Engineer: The target is the protein with UniProt accession Q9V1V9: MSFVVIITGIPGVGKSTITRLALQRTKAKFKLINFGDLMFEEAVKAGLVNHRDEMRKLPLEIQRDLQMKVAKKISEMARQQPILLDTHATIKTPHGYLLGLPYEVIKTLNPNFIVIIEATPSEILGRRLRDLKRDRDVETEEQIQRHQDLNRAAAIAYAMHSNALIKIIENHEDKGLEEAVNELVEILDLAVKEYA

The starting antibody Fv is: VH: QVQLVQSGAEVKKPGASVKVSCETSGYTFTSYGISWVRQAPGHGLEWMGWISAYNGNTNYAQKLQGRVTMTTDTSTSTAYMELRSLRSDDTAVYYCARDRIYYYGMDVWGQGTLVTVSS VL: DIQMTQSPSSVSASVGDRVTITCRASQGISSWLAWFQHKPGKAPKLLIYAASSLQSGVPSRFSGSGSGTDFTLTISSLQPEDFATYYCQQADSFPYTFGQGTRLEIK

Structure prediction before any mutation:
């Protein structure tokens, strides 16, 4: 008896806006959790870090143990309340893309859905350029498309270990926000039957 | 194979200090913490504190604040616990344990070190 | 500090019996509870972590359950080597704390 929805999308797809609106409209009382925030909280409690930028410097074995503690904590919360889990399926590094959720973490989370928010590369690039507070490396449209393709591939790999359904929701500028929000609400409303 | 080997038994007078060593092998020392646990005769297990071998950060049981110091030496993969201002009720077997931080607990333990405090 | 209270303080049982030991936390600790077996002259041995996960090399007759404040260790068919003292320990937050222990004796 649990309902876990993973929501992912590369920066610039409008994920946070869609998430906020869907949570306001769904019939289910979801708890929104950011995986990285919970990781940081646990690392601070253990005295391993004082600042968030130290998180990526932790030894791999410590990061794996933190991920497992966080996954178990989320899984237990999901017994009481449906969970919308905001996380990165992939993480860009200077040397390639890192998968954000190891096999054991996905198995523990046991998600019902993995929702991927996407948009066209030109839409993503336009949104990133308008966001002056986000001074990330500017990717070309081709690099953005490759990043979305890899994000989708990562979601497929995660679904293989959990029997989660994959849902791609497109957020297009000229008609897409209300449709994207409604598609997410339809998924979230499924949780009502699990917690009746 | 993971091993924690502790220093030998010690006899101390009240007011002295003791420093117990815990030499580790068979794993990456800096990826784990070390907890120290003691058991006085006729009593249960008492957690004393923890040290991260990664960055040296510590957390001590409140009862022992001010009297205990835990350190590590990364070059020898060794943890140390020093207890100062010893009293007769500090007589106990002292254990170190590898603490697979957060989720997995204290999974591998040292053999124990008897510390006897007597006048 | 989170106080851990075990019950009973001792149990007298025969080989083959089912034995249940309980542990109560003074506040919610989610599932961050471990069970240890301790025999005189030996180091404690981790049996169960995260309330219900069996440590590698521990026989399957040991099981753990519970979440929040109430936890249970069960030995489904007691063996001669299981006579020991058992401790619960919360691992939710520092300072870690142990229960008082439950002594399991041969009848």
């Amino acid at each position: 008896m649990s309902f876990v929805v993973i929501i992912t999308g590369i920066p610039g797809v409008g994920k946070s806006t869609i998430t906020r609106l869907a949570l306001q409209r769904t019939k289910a009382k979801f708890k929104l959790i950011n995986f990285g925030d919970l990781m940081f909280e646990e690392a601070v409690k253990a005295g391993l870090v004082n600042h968030r930028d130290e998180m990526r410097k932790l030894p791999l074995e410590i990061q794996r143990d933190l991920q497992m503690k966080v996954a178990k904590k989320i899984s237990e919360m999901a017994r009481q309340q449906p969970i919308l889990l905001d996380t990165h399926a992939t993480i860009k590094t200077p040397h390639g893309y890192l998968l954000g959720l190891p096999y054991e973490v996905i198995k523990t989370l046991n998600p019902n859905f993995i929702v991927i928010i996407e948009a066209t590369p030109s839409e993503i690039l336009g949104r990133r350029l308008r966001d002056l507070k986000r001074d990330r490396d500017v990717e070309t449209e081709e690099q953005i498309q490759r990043h979305q393709d890899l994000n989708r591939a990562a979601a497929i790999a995660y679904a293989m270990h959990s029997n989660a359904l994959i849902k791609i929701i497109e957020n297009h500028e000229d008609k897409g926000l209300e449709e994207a929000v409604n598609e997410l609400v339809e998924i979230l409303d499924l949780a009502v039957k699990e917690y009746a | 194979q993971v091993q924690l080997v502790q220093s030998g038994a010690e006899v101390k007078k009240p007011g002295a200090s003791v420093k117990v060593s815990c030499e580790t092998s068979g794993y990456t020392f800096t990826s784990y913490g070390i907890s120290w646990v003691r058991q006085a005769p006729g009593h249960g297990l008492e957690w004393m504190g923890w040290i991260s071998a990664y960055n040296g950060n510590t957390n001590y049981a409140q009862k022992l604040q001010g009297r205990v110091t835990m350190t590590t030496d990364t070059s020898t993969s060794t943890a140390y616990m020093e207890l100062r201002s010893l009293r007769s009720d500090d007589t106990a077997v002292y254990y170190c344990a590898r603490d697979r931080i957060y989720y997995y607990g204290m999974d591998v333990w040292g053999q124990g070190t008897l510390v006897t405090v007597s006048s | 500090d989170i106080q851990m209270t075990q019950s009973p303080s001792s149990v007298s049982a025969s080989v083959g019996d089912r034995v249940t030991i309980t542990c109560r936390a003074s506040q919610g600790i989610s599932s961050w509870l471990a069970w240890f077996q301790h025999k005189p002259g030996k180091a404690p041995k981790l049996l169960i972590y995260a309330a219900s996960s069996l440590q590698s090399g521990v026989p399957s007759r040991f099981s753990g359950s519970g979440s929040g404040t109430d936890f249970t260790l069960t030995i489904s068919s007691l063996q001669p080597e299981d006579f020991a003292t058992y401790y619960c320990q919360q691992a939710d937050s520092f300072p870690y704390t142990f229960g008082q222990g439950t002594r399991l004796e041969i009848k």

Analyst: Every structure and outcome here is a computed prediction, with nothing measured in a lab.

Engineer: Numbering each chain sequentially, what does VH R100K+I101F do in CDR-H3?

Analyst: The starting design has no reliable pose, so the old residues have no assignable contacts. This design ranks just as poorly. Its placement is also uncertain, and the start remains the current lead.

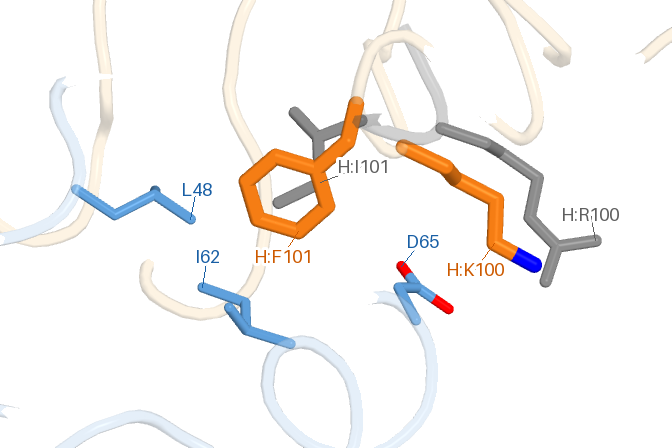
VH R100K+I101F is shown by target L48, I62 and D65, with old side chains gray, new ones orange and target residues blue. These views use one predicted model apiece and draw its polar contacts as dashes; only those that persist from model to model count as bonds in the text.

Engineer: What about VH G33Y+I101L?

Analyst: These CDR-H1 and CDR-H3 positions have no known partners to begin with. The ranking stays equally poor, and the antibody still finds no convincing pose, so neither replacement is kept.

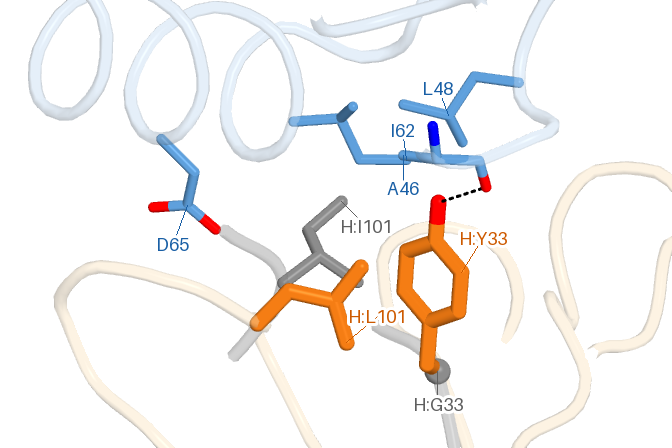
VH G33Y+I101L appears with target A46, L48, I62 and D65.

Engineer: And VH S31N+I101F?

Analyst: This changes the same two loops, again without trustworthy starting contacts. It ranks no better than the start. With the pose unresolved, there is no chemistry to interpret.

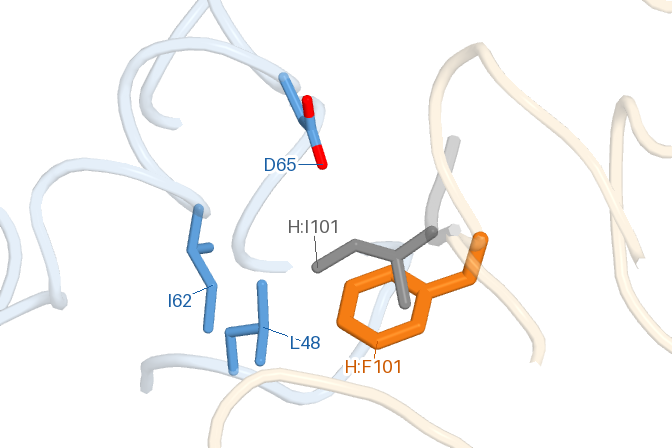
VH I101F is drawn beside target L48, I62 and D65.

Engineer: What happens with VH I101F + VL Y96W?

Analyst: Neither old residue, in CDR-H3 and CDR-L3, has defined contacts. The pair is expected to help and becomes the current lead. A credible pose appears, with VH F101 against target A46, L48 and D65. VL W96 makes no lasting target contact, so it may support the loops instead. VH I101F does not help in the earlier combinations, which suggests a role for the tryptophan, though neither replacement is isolated.

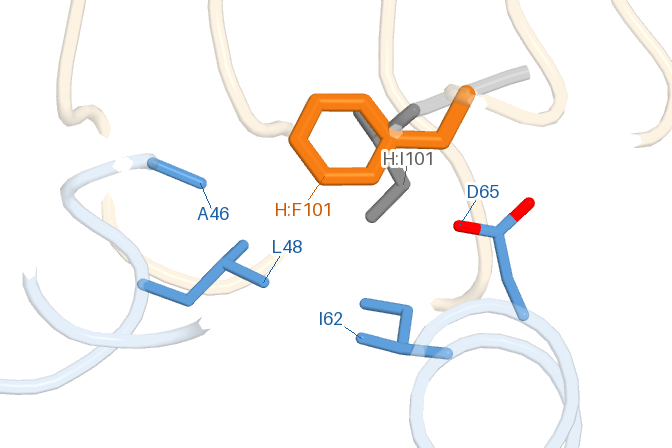
VH I101F is shown among target A46, L48, I62 and D65.

Engineer: How does VH S31Y+Y54E+N55I + VL W32Q fare?

Analyst: VH S31 grazes target P59, E61 and I62. In CDR-H2, VH Y54 lies against target K57, L58 and P59 and hydrogen-bonds to the K57 backbone, while VH N55 bonds to the target L48 backbone. VL W32, in CDR-L1, covers target M68, K69 and K72. The design ranks worse and is dropped. It has no dependable pose, plausibly because two aromatic packing surfaces give way to polar side chains.

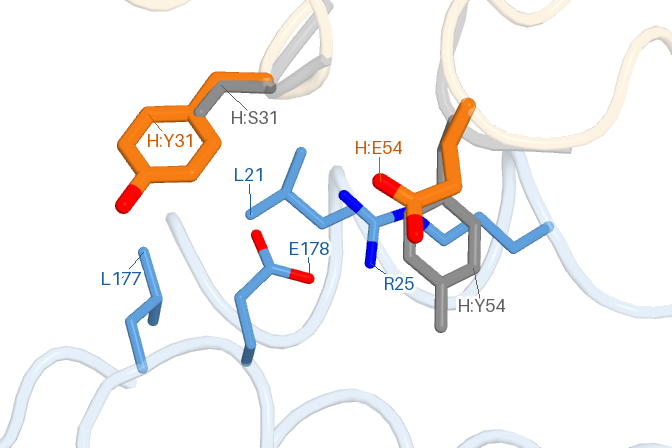
VH S31Y+Y54E is shown with the old binder laid onto the new pose, near target L21, R25, L177 and E178.

Engineer: What about VH Y54W + VL W96Y?

Analyst: VH Y54 rests on target K57, L58 and P59, whereas VL W96 has no stable target partner. This is predicted to weaken binding, so the current lead stays. The pose becomes uncertain again. That fits a supporting role for VL W96, but the bulkier ring at VH 54 could also be responsible.

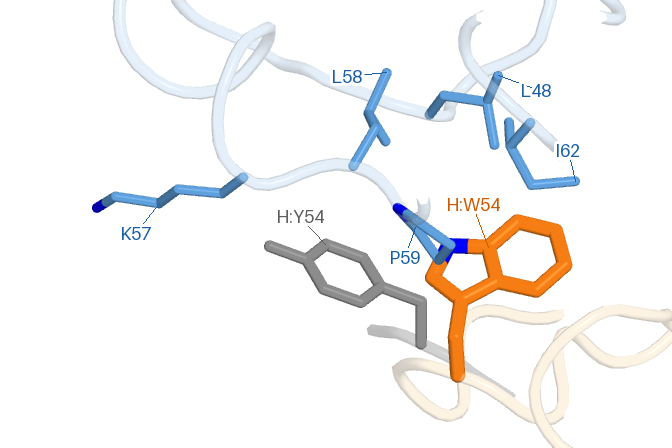
VH Y54W appears beside target L48, K57, L58, P59 and I62.

Engineer: What comes of VH G33L+S52T+N55S+F101L?

Analyst: VH G33 and S52 make no consistent contact, VH N55 bonds to the target L48 backbone, and VH F101 meets target A46, L48 and D65. The design ranks far better and becomes the current lead. VH L33 now reaches target I62, VH T52 brushes target L48, and VH L101 nestles against target L48, D65 and L66. VH Y102 gains hydrogen bonds to the target backbone at E42 and A46, while VH 54, 55 and 57 lose their backbone bonds. The leucines may fit this largely nonpolar patch better, but no single replacement can take the credit.

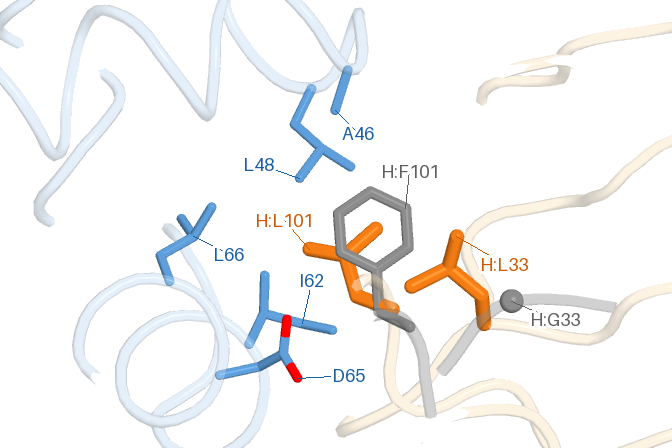
VH G33L+F101L is drawn with target A46, L48, I62, D65 and L66.

Engineer: And VH T30I+S31T+A53P?

Analyst: VH T30 skims target P59, VH S31 sits against target E61, and VH A53 has no regular partner. These replacements are expected to hurt and are set aside. VH I30 and T31 make only glancing contacts, and VH P53 no steady ones. Despite some gains elsewhere, VH Y54 loses target L58 and P59, and VH L101 loses target L48. The combination may shift CDR-H2 off its hydrophobic contacts.

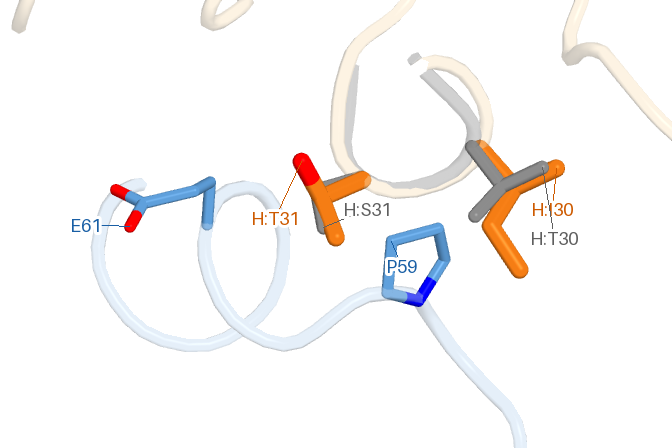
VH T30I+S31T is shown near target P59 and E61.

Engineer: What does VH Y54F+Y104H + VL A50D do?

Analyst: VH Y54 contacts target L58 and P59. VH Y104, in CDR-H3, lies against target D65 and M68, with a backbone hydrogen bond to D65. VL A50, in CDR-L2, has no settled contact. The design is predicted to strengthen binding and becomes the current lead. VL D50 forms a salt bridge with target K72, VH F54 extends its packing to target I62, and VH H104 only grazes target D65. The charge pair and the more hydrophobic ring plausibly outweigh the lost contacts.

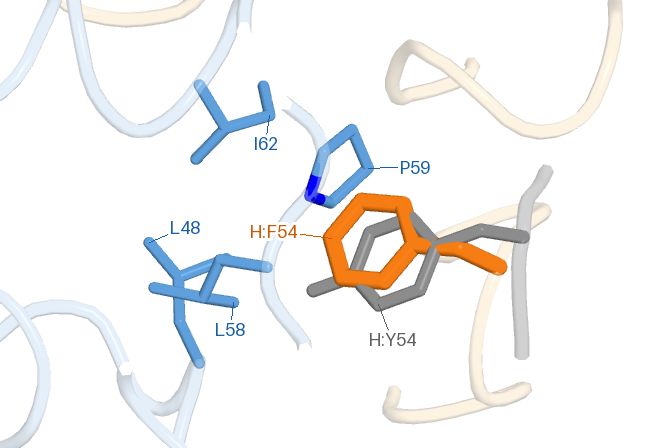
VH Y54F appears with target L48, L58, P59 and I62.

Engineer: What about VH N57R alone?

Analyst: In CDR-H2, VH N57 hydrogen-bonds to the target backbone at G47 and L48. The ranking is about the same, so the current lead stands. The arginine keeps the L48 bond, lies along target L48 and V49, bonds to target N50 and forms a salt bridge with target E54. However, VH L33 loses target I62, and VH W50 and N59 lose target A46, which may cancel those gains.

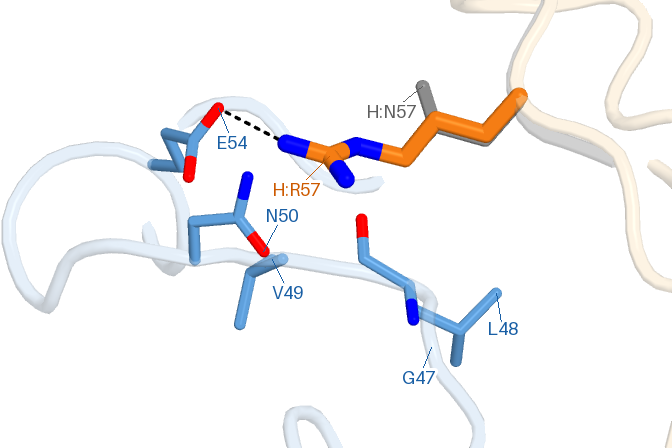
VH N57R is drawn beside target G47, L48, V49, N50 and E54.

Engineer: And VH N57R+H104Y + VL A34N?

Analyst: VH N57 holds those same backbone bonds, VH H104 brushes target D65, and VL A34, in CDR-L1, has no persistent contact. Predicted binding is essentially unchanged, and nothing is kept. VH R57 again pairs with target E54, and VH Y104 regains its backbone bond to target D65. Meanwhile VH W50 and N59 lose target A46 and VL W32 loses target M68, suggesting another even trade.

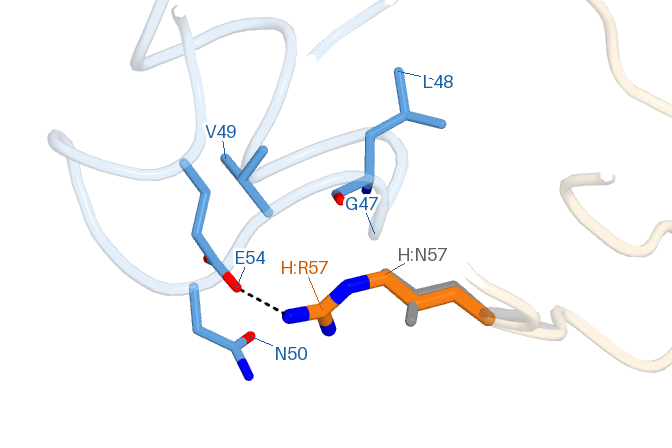
VH N57R is shown with target G47, L48, V49, N50 and E54.

Engineer: How does VH S31F compare?

Analyst: The serine lightly touches target P59, E61 and I62. The design ranks about level and is not adopted. VH F31 leans on target E61, while VL S30 loses its hydrogen bond to target E76. An aromatic ring probably has little to gain beside a charged glutamate.

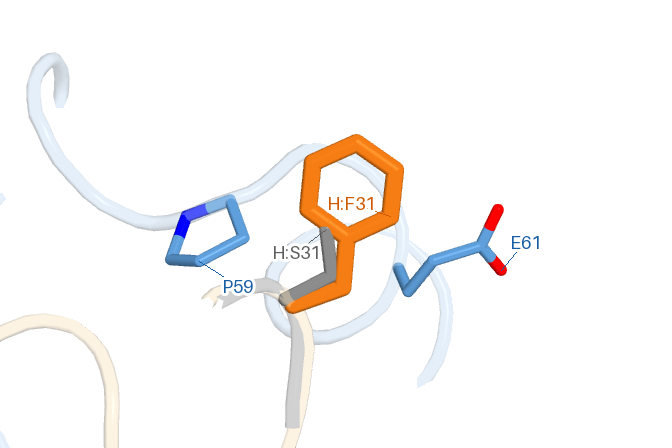
VH S31F appears next to target P59 and E61.

Engineer: What happens with VH D99E+H104Y + VL D50A?

Analyst: VH D99, in CDR-H3, has no stable target contact, VH H104 skims target D65, and VL D50 pairs with target K72. The design ranks far worse and is discarded. Alanine cannot keep that salt bridge, a likely cause. VH E99 still has no steady partner and VH Y104 only brushes target D65, yet VH R100 gains a salt bridge to D65 as VH L101 loses its hold there. The longer glutamate may therefore also disturb CDR-H3.

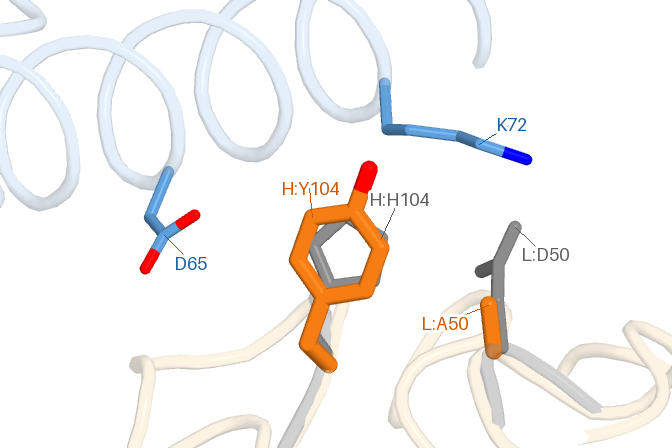
VH H104Y + VL D50A is drawn with target D65 and K72.

Engineer: What about VH S31T+N57R?

Analyst: VH S31 grazes target P59, E61 and I62, and VH N57 bonds to the target G47 and L48 backbone. This ranks slightly better and becomes the current lead. VH T31 rests on target E61. VH R57 lies along target L48 and V49 and bonds to the L48 backbone and N50, without the E54 salt bridge. Since the arginine alone is neutral, threonine may tip the balance in this setting, although it also belongs to an earlier combination that ranks worse.

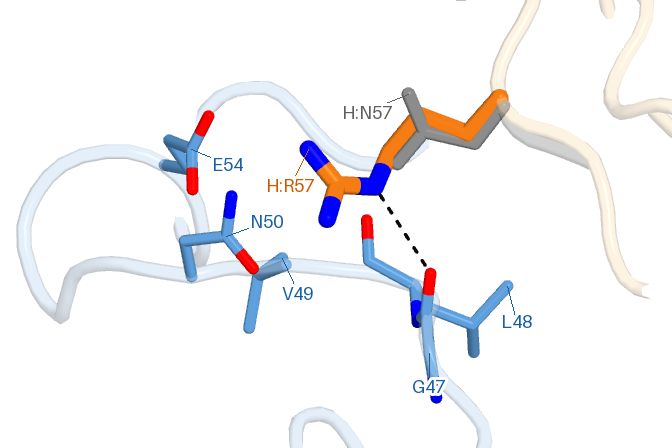
VH N57R is shown alongside target G47, L48, V49, N50 and E54.

Engineer: And VH A53P + VL A34N+S93T?

Analyst: None of these residues, in CDR-H2, CDR-L1 and CDR-L3, engages the target consistently. The replacements are expected to make little difference and are not kept. VH Y102 picks up packing against target D65, but the new side chains remain unengaged, which may be why they are tolerated.

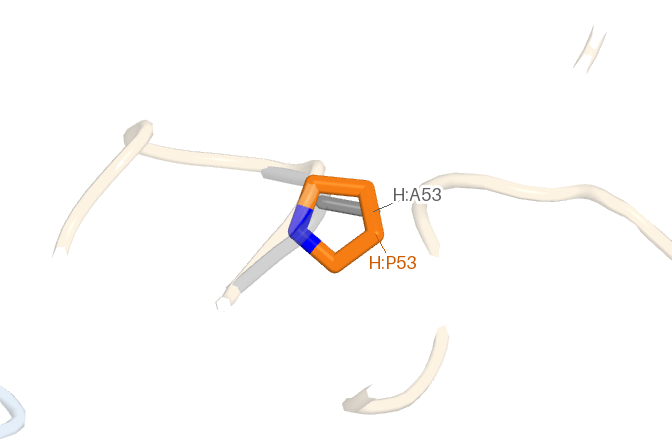
VH A53P is shown with no target residue close enough to draw.

Engineer: What does VH T30I+A53P+H104Y do?

Analyst: VH T30 skims target P59, VH A53 has no firm contact, and VH H104 brushes target D65. The ranking hardly moves, and the current lead stays. The new residues are just as peripheral, and VH Y102 again gains contact with target D65. VH I30 and P53 are tolerated here, so the earlier setback involving them seems to depend on context.

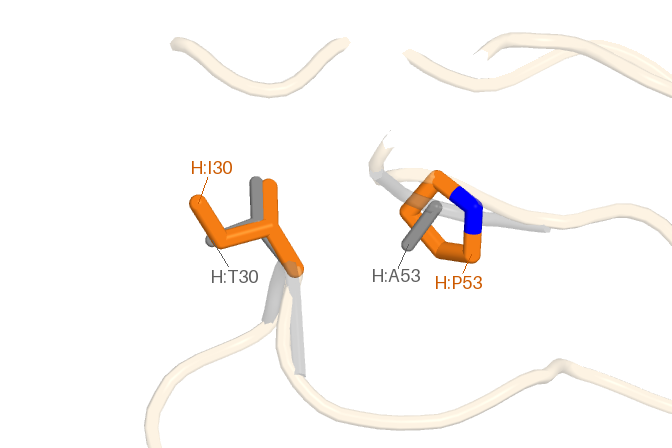
VH T30I+A53P is shown with no target residue within drawing range.

Engineer: Which design ranks best overall?

Analyst: It carries VH S31T+G33L+S52T+Y54F+N55S+N57R+I101L+Y104H and VL A50D+Y96W. It ranks far better than the start, with a confidently predicted interface: VH: QVQLVQSGAEVKKPGASVKVSCETSGYTFTTYLISWVRQAPGHGLEWMGWITAFSGRTNYAQKLQGRVTMTTDTSTSTAYMELRSLRSDDTAVYYCARDRLYYHGMDVWGQGTLVTVSS VL: DIQMTQSPSSVSASVGDRVTITCRASQGISSWLAWFQHKPGKAPKLLIYDASSLQSGVPSRFSGSGSGTDFTLTISSLQPEDFATYYCQQADSFPWTFGQGTRLEIK

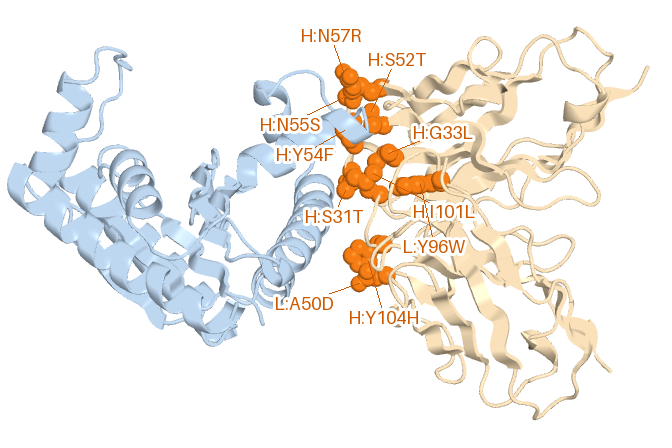
The whole final complex has the target in pale blue, the binder in pale orange and side chains that differ from the start as orange spheres.

Engineer: What does this target want from a binder?

Analyst: The predictions favor hydrophobic packing flanked by complementary charges. Leucine at VH 101 and tyrosines at VH 102 and 103 cover the target helix at D65, L66, M68 and K69, with the tyrosines making backbone hydrogen bonds to D65. Aromatic rings suit the surrounding surface: VH F54 on target L58, P59 and I62, VH W50 on target L48, VL F94 on target A46, and VL W32 on target M68, K69 and K72.

The target's K72 and K69 favor acidic partners, VL D50 and D92 respectively, while VL S30 and S31 offer hydrogen bonds to target E76 and K72. VH T31, beside VH Y32 on target E61, and VH R57, along the target loop from L48 to N50, together add a slight predicted benefit.

The predictions also favor retaining VL W96, despite its lack of steady contact. They argue against making VH 54 and VL 32 polar together, and against removing VL D50 while lengthening VH D99, though both warnings come from combined replacements. Extra bulk at VH 30, 31 or 104 offers little, and new contacts may bring no gain when they displace existing ones.